Scientist: The target is a bacterial DUF4258 domain-containing protein. What is the site like?

Colleague: It is a helical patch of isoleucines and charged residues, with an adjoining loop. All structures and binding effects here come from computation, with no experiment behind them.

Scientist: The target sequence is: MADSNKFLVNYELTEHAKIRIIERKISLNWIQTTLSAPQRVEFDLKDPTLRHAFAVISECDNRVLRVIYNGTTTPNKIVSVYFDRKLRGKL

The starting minibinder is: MSPPERRRDRLRREVQRLMNILLAMLDGDYSKLSKKQKAEYDRIAKKFIKVLRKYRPAKDKVDRLLGLQ

How do they meet?

Colleague: The binder's first helix lays Met19, Leu22, Leu23 and Leu26 across target Lys18, Ile21 and Ile22. From its second helix, Phe48 and Leu52 cover target Ile19. Binder Tyr30, Tyr41 and Asp42 surround target Lys25. Each candidate is compared with the parent, the best design so far.

Scientist: Binder Leu26 rests against target Ile21, Ile22 and Lys25, and its backbone hydrogen-bonds to Ser27 and Leu28. What does p.Leu26Trp do?

Colleague: It is expected to hurt badly. Tryptophan contacts only target Lys25 and Ser27, and both backbone bonds vanish. The ring is probably too large for leucine's place.

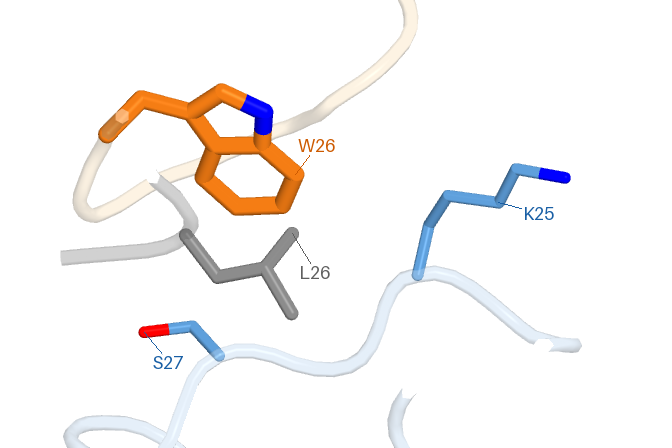
The p.Leu26Trp swap beside target Lys25 and Ser27, with the old binder overlaid on the new pose, the old side chain gray, the new orange and target residues blue. Dashes in these pictures mark polar contacts in a single prediction; the description keeps to bonds found in a majority of the models.

Scientist: Binder Leu23 lies against target Lys18, Ile21 and Ile22. What about p.Leu23Asn?

Colleague: Little change is expected, so the parent stays. The binder shifts, and asparagine meets target Leu28 and hydrogen-bonds to its backbone. Binder Leu26 loses contacts, but Phe48 and Leu52 reach target Lys18 and Glu15, respectively, which may compensate.

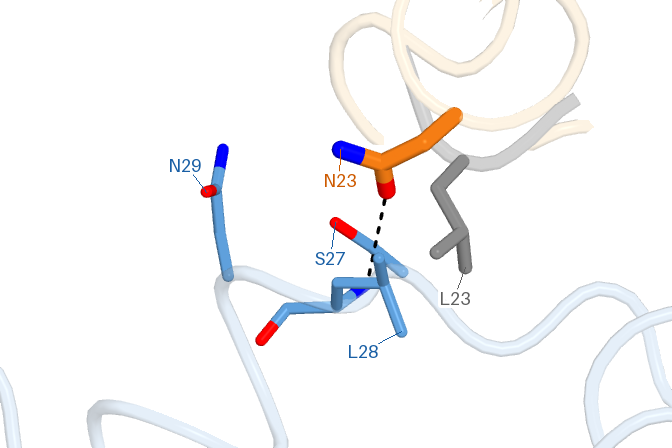
The p.Leu23Asn swap near target Ser27, Leu28 and Asn29, with the old binder overlaid on the new pose.

Scientist: And p.Leu26Val, shortening the leucine that reaches target Ile21, Ile22 and Lys25?

Colleague: That swap is expected to hurt greatly. Valine only grazes target Ile26 and Ser27, and binder Leu23 loses target Ile22. Being hydrophobic seems insufficient without leucine's reach.

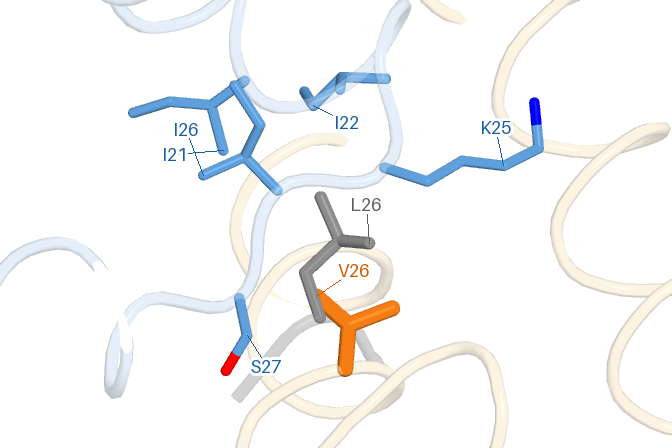
The p.Leu26Val swap among target Ile21, Ile22, Lys25, Ile26 and Ser27.

Scientist: How does p.Leu26Thr fare against those same target residues?

Colleague: It too is expected to hurt severely. Threonine holds no stable contact, and binder Tyr41 loses its hydrogen bond to the backbone of target Ile22. A short, polar side chain probably suits this greasy spot poorly.

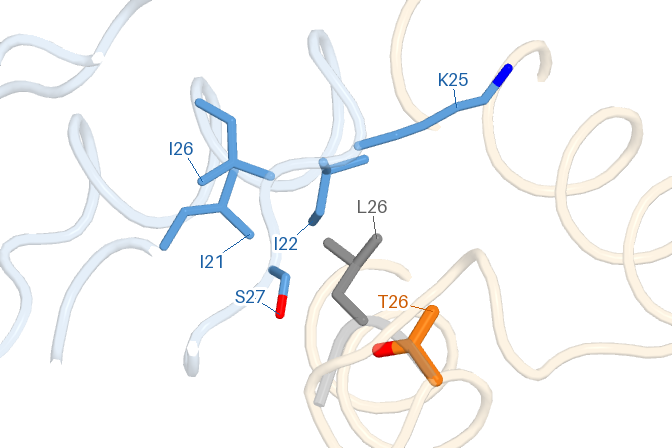
The p.Leu26Thr swap with target Ile21, Ile22, Lys25, Ile26 and Ser27.

Scientist: With p.Leu26Phe, a ring replaces the leucine touching the target's isoleucines and Lys25. What follows?

Colleague: Binding is expected to suffer heavily. Phenylalanine contacts just target Ile26, suggesting that a flat, rigid ring cannot settle where leucine's forked tip does.

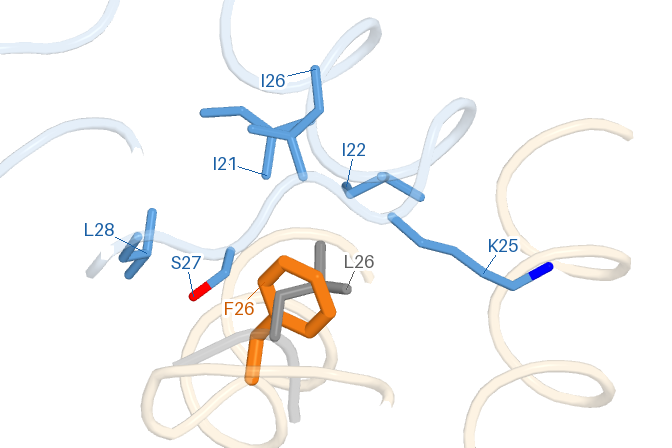
The p.Leu26Phe swap beside target Ile21, Ile22 and Lys25 through Leu28.

Scientist: In the binder's loop, Tyr30 leans on target Lys25 and hydrogen-bonds to it. What of p.Tyr30Glu?

Colleague: This candidate is expected to hurt. Glutamate could in principle pair with lysine, but it finds no lasting partner, and binder Leu26 loses target Ile22. The ring's cover of the lysine may matter more than added charge.

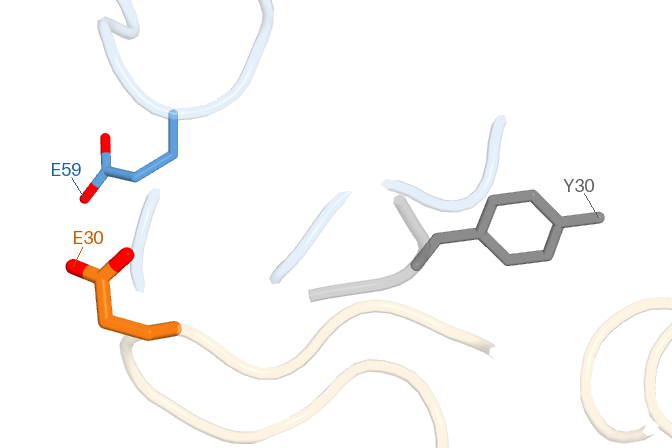
The p.Tyr30Glu swap near target Glu59, with the old binder overlaid on the new pose.

Scientist: Arg12 and Gln16, in the binder's first helix, have no consistent target contact. What does p.Arg12His/p.Gln16Leu do?

Colleague: The pair is expected to make little difference and is not kept. Neither new residue engages the target, presumably because both lie outside the interface.

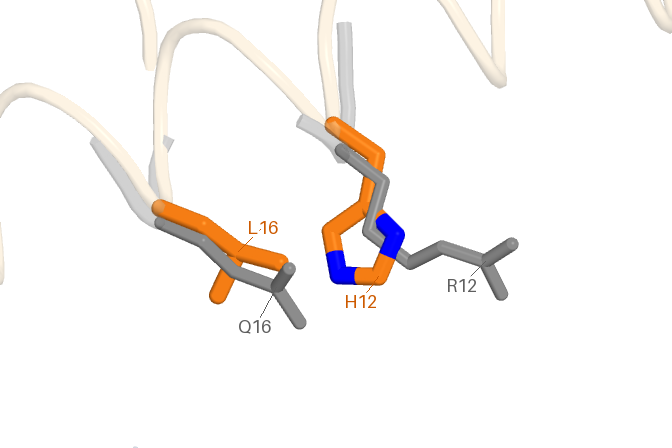
The p.Arg12His/p.Gln16Leu swaps, with no target residue near enough to draw.

Scientist: Back at binder Leu23, over target Lys18, Ile21 and Ile22, how about p.Leu23Met?

Colleague: Predicted binding stays about level, and leucine remains. Methionine keeps those contacts and adds target Leu28, while binder Asp29 and the Tyr30 backbone hydrogen-bond to target Ser27. The contacts don't explain why these additions bring no gain.

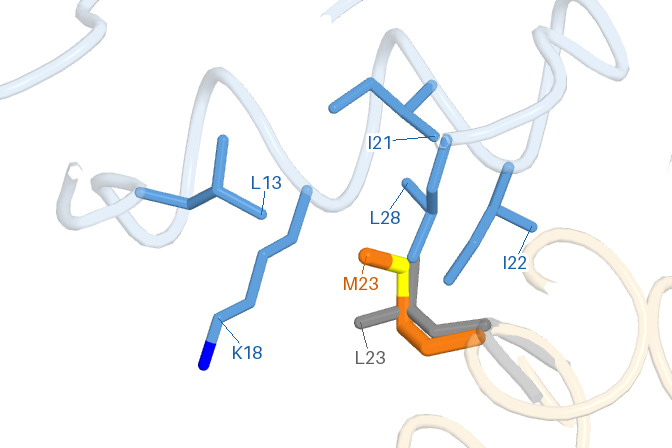
The p.Leu23Met swap among target Leu13, Lys18, Ile21, Ile22 and Leu28.

Scientist: Binder Leu22 sits against target Ile22. What happens with p.Leu22Glu?

Colleague: It is expected to hurt a great deal. No reliable bound arrangement emerges, so new contacts can't be described. Burying a charge against isoleucine is the likely cost.

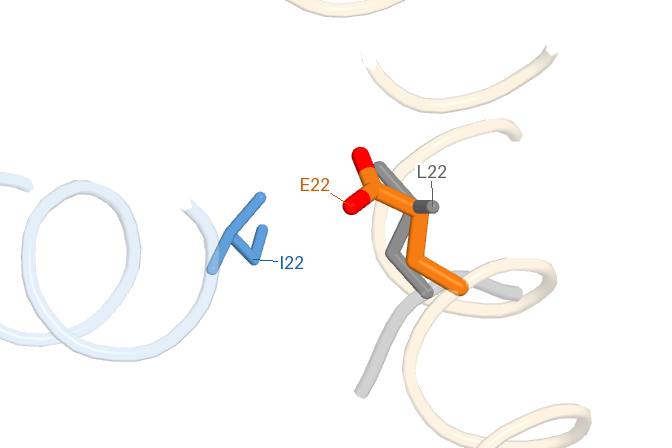
The p.Leu22Glu candidate overlaid on the parent's pose, beside target Ile22.

Scientist: And p.Leu23Asp, putting an acid where leucine meets target Lys18, Ile21 and Ile22?

Colleague: That is expected neither to help nor to hurt. As with asparagine, the binder shifts and the new side chain hydrogen-bonds to the backbone of target Leu28. Binder Leu26 loses contacts, while Met19, Phe48 and Leu52 gain target Leu13, Lys18 and Glu15, respectively. The trade seems even.

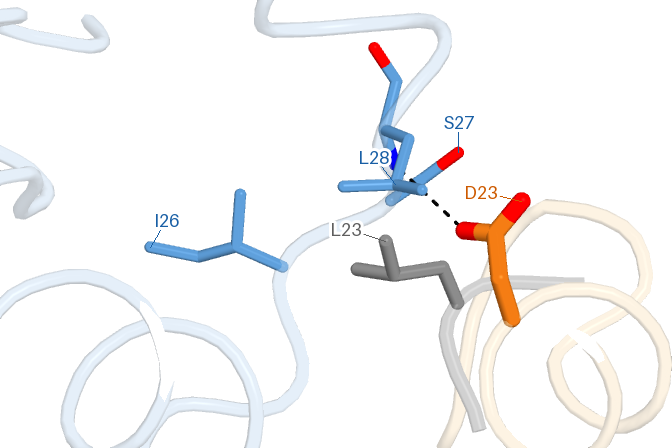
The p.Leu23Asp swap near target Ile26, Ser27 and Leu28, with the old binder overlaid on the new pose.

Scientist: Asp42, in the binder's second helix, forms a salt bridge with target Lys25. Does p.Asp42Glu matter?

Colleague: No real effect is expected, and aspartate stays. Glutamate makes the same bridge, probably because the flexible lysine accommodates either length.

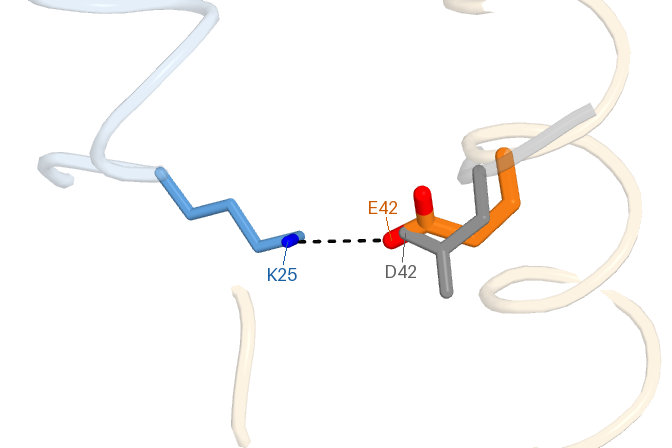
The p.Asp42Glu swap beside target Lys25.

Scientist: What about p.Leu23Trp, enlarging the side chain on target Lys18, Ile21 and Ile22?

Colleague: It is expected to hurt. Tryptophan keeps those partners and adds target Leu13 and Leu28, but binder Leu26 loses both isoleucines and its backbone bond to target Leu28. Asparagine and aspartate bring those losses without penalty, so perhaps the bulky ring crowds the site without allowing their compensating shift.

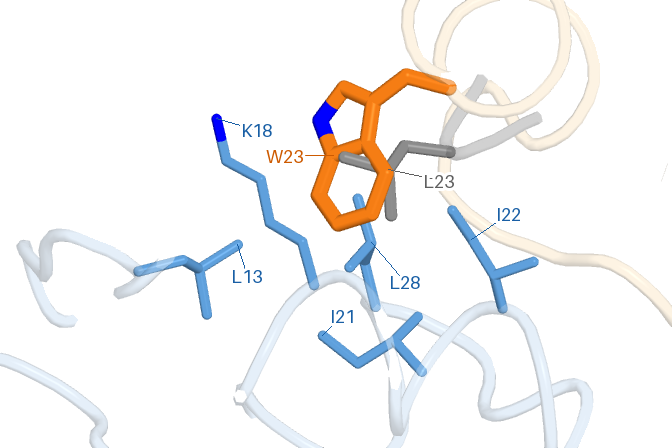
The p.Leu23Trp swap among target Leu13, Lys18, Ile21, Ile22 and Leu28.

Scientist: Binder Asp27 brushes target Ser27, Leu28 and Asn29, while binder Tyr41 touches target Lys25 and hydrogen-bonds to the Ile22 backbone. How does p.Asp27Pro/p.Tyr41Phe fare?

Colleague: Together they are expected to hurt. Proline keeps the light contacts, and phenylalanine still meets the lysine but lacks the bonding hydroxyl. Binder Leu26 also loses target Ile21 and Ile22. The missing bond or proline's strain on the helix could be responsible.

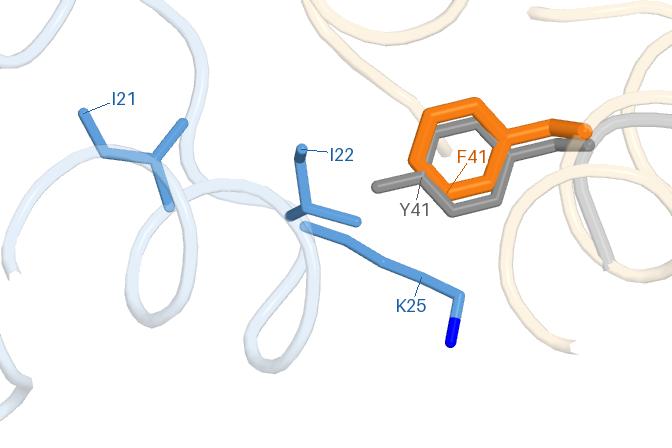
The p.Tyr41Phe swap beside target Ile21, Ile22 and Lys25.

Scientist: Ile49, in the binder's second helix, makes no stable target contact. What does p.Ile49Phe do?

Colleague: This swap is expected to help, and the candidate becomes the parent. Phenylalanine reaches target Ile22 and Glu23, and the backbone of binder Tyr30 gains a hydrogen bond to target Ser27. The longer side chain probably fills a gap at the edge of the hydrophobic patch.

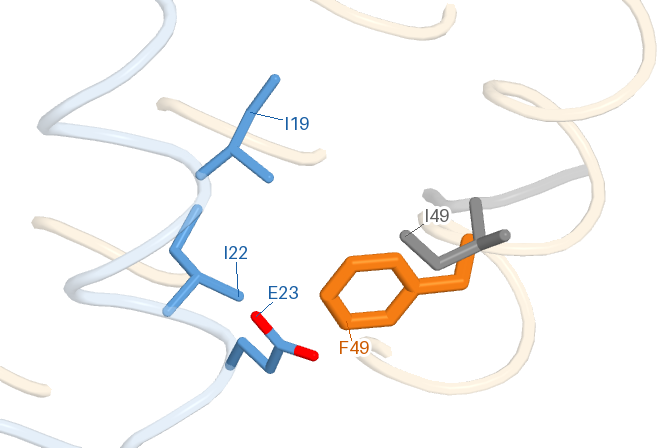
The p.Ile49Phe swap beside target Ile19, Ile22 and Glu23.

Scientist: Where the binder's first helix ends, Asp27 now skims target Leu28 and Asn29, and binder Gly28 skims those and Ser27. What about p.Asp27Gln/p.Gly28Lys?

Colleague: The pair is expected to help, and both join Phe49 in the new parent. Glutamine lies against target Leu28 and bonds through its backbone to Asn29, while lysine only grazes target Ser27. Binder Asp29 gains packing and a hydrogen bond with target Trp30, and binder Leu23 picks up target Ile21. Binder Leu26 loses target Ile22, however, and the Tyr30 backbone bond goes. The binder's loop may sit better overall, but neither swap can be credited alone.

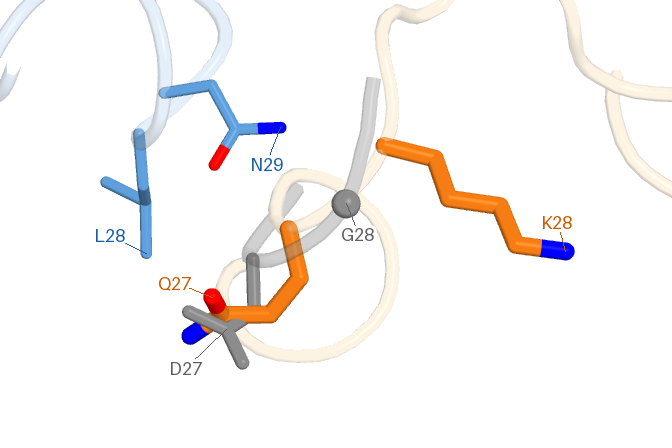
The p.Asp27Gln/p.Gly28Lys swaps beside target Leu28 and Asn29.

Scientist: Here binder Leu26 contacts target Ile21 and Lys25 and shares a backbone bond with Leu28. Binder Asp29 hydrogen-bonds to target Ser27 and Trp30, near the like-charged Glu59. And p.Leu26Val/p.Asp29Leu?

Colleague: That candidate is expected to hurt badly. Valine retains only the backbone bond. Binder Leu29 touches target Trp30 and Glu59, removing the repulsion but also the hydrogen bonds. Valine's earlier showing makes it the likelier cause.

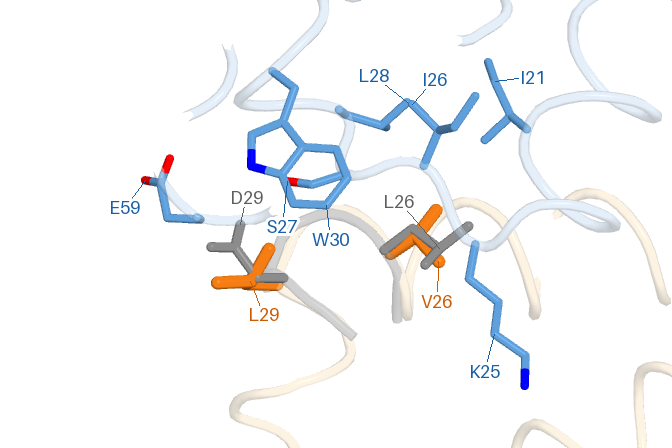
The p.Leu26Val/p.Asp29Leu swaps with target Ile21, Lys25 through Leu28, Trp30 and Glu59.

Scientist: What of p.Leu26Val/p.Tyr41Met, changing that leucine along with the tyrosine that holds target Lys25 and the Ile22 backbone?

Colleague: A large loss is expected. Valine touches target Ile21 and Leu28 and keeps the backbone bond, but methionine has no steady partner. Binder Met19 and Leu23 also lose target Ile22 and Ile21, respectively. Neither new residue covers target Lys25, which may contribute.

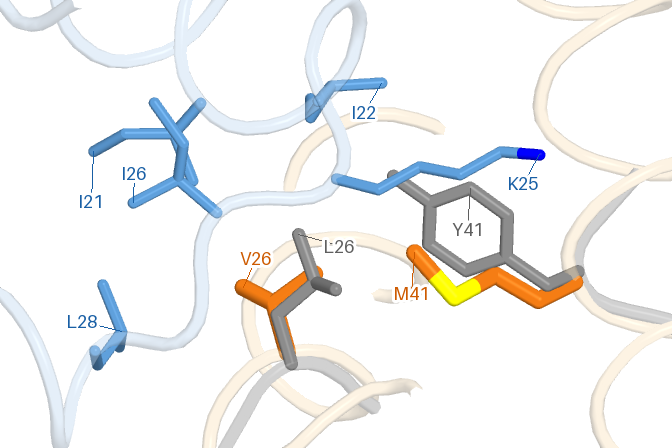
The p.Leu26Val/p.Tyr41Met swaps among target Ile21, Ile22, Lys25, Ile26 and Leu28.

Scientist: How does p.Leu26Trp behave in this parent, where leucine rests on target Ile21 and Lys25?

Colleague: Again it is expected to hurt greatly. Tryptophan keeps both and adds target Ile26 and Ser27, but the backbone bond to target Leu28 disappears. Binder Gln27 comes off that leucine, and binder Asp29 loses its hydrogen bonds. The bulk probably pries the neighbouring segment away.

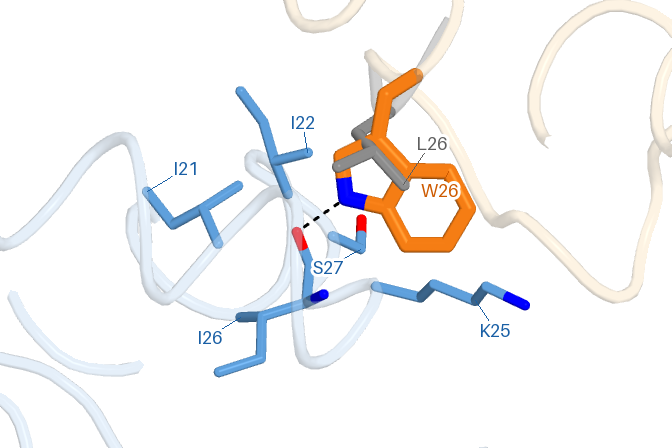
The p.Leu26Trp swap among target Ile21, Ile22, Lys25, Ile26 and Ser27.

Scientist: Binder Leu22 still touches target Ile22. What does p.Leu22Met do?

Colleague: Essentially no change is expected, so the parent stands. Methionine makes the same contact, suggesting that another flexible hydrophobic side chain serves where glutamate does not.

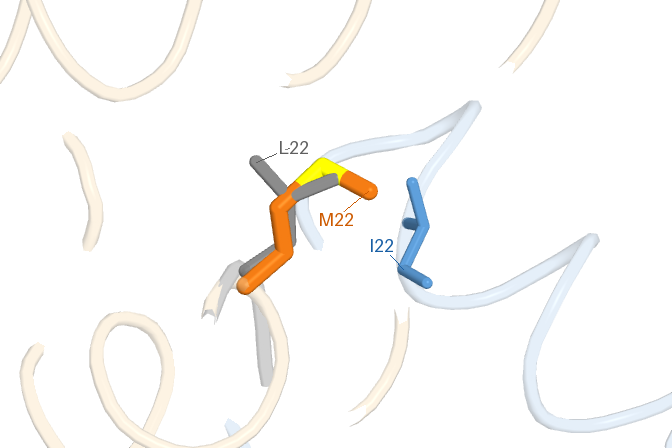
The p.Leu22Met swap beside target Ile22.

Scientist: Which design is best overall?

Colleague: The one carrying p.Asp27Gln/p.Gly28Lys/p.Ile49Phe. It is predicted to bind far better than the start, with a confidently modelled interface.

Its sequence is: MSPPERRRDRLRREVQRLMNILLAMLQKDYSKLSKKQKAEYDRIAKKFFKVLRKYRPAKDKVDRLLGLQ

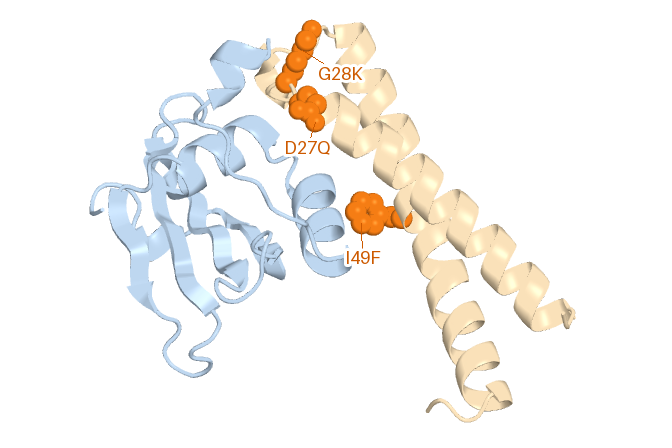
The whole final complex, with the target pale blue, the binder pale orange and side chains that differ from the start as orange spheres.

Scientist: So what does this target want from a binder?

Colleague: The predictions favor a hydrophobic face over target Ile19, Ile21 and Ile22, built from binder Met19, Leu22, Leu23, Leu26, Phe48 and Leu52 and extended by Phe49. Binder position 26 looks strictest, with leucine far ahead of the smaller and aromatic replacements tried. Around target Lys25, they favor binder Tyr30, probably Tyr41, and either acid at 42. Near target Ser27 through Trp30, they favor binder Gln27 and Lys28 together, with Asp29 supplying hydrogen bonds.

Binder position 23 tolerates methionine, asparagine or aspartate, and 22 accepts methionine. The predictions argue against tryptophan at 23, glutamate at 22 or 30, proline at 27 paired with phenylalanine at 41, and above all giving up Leu26.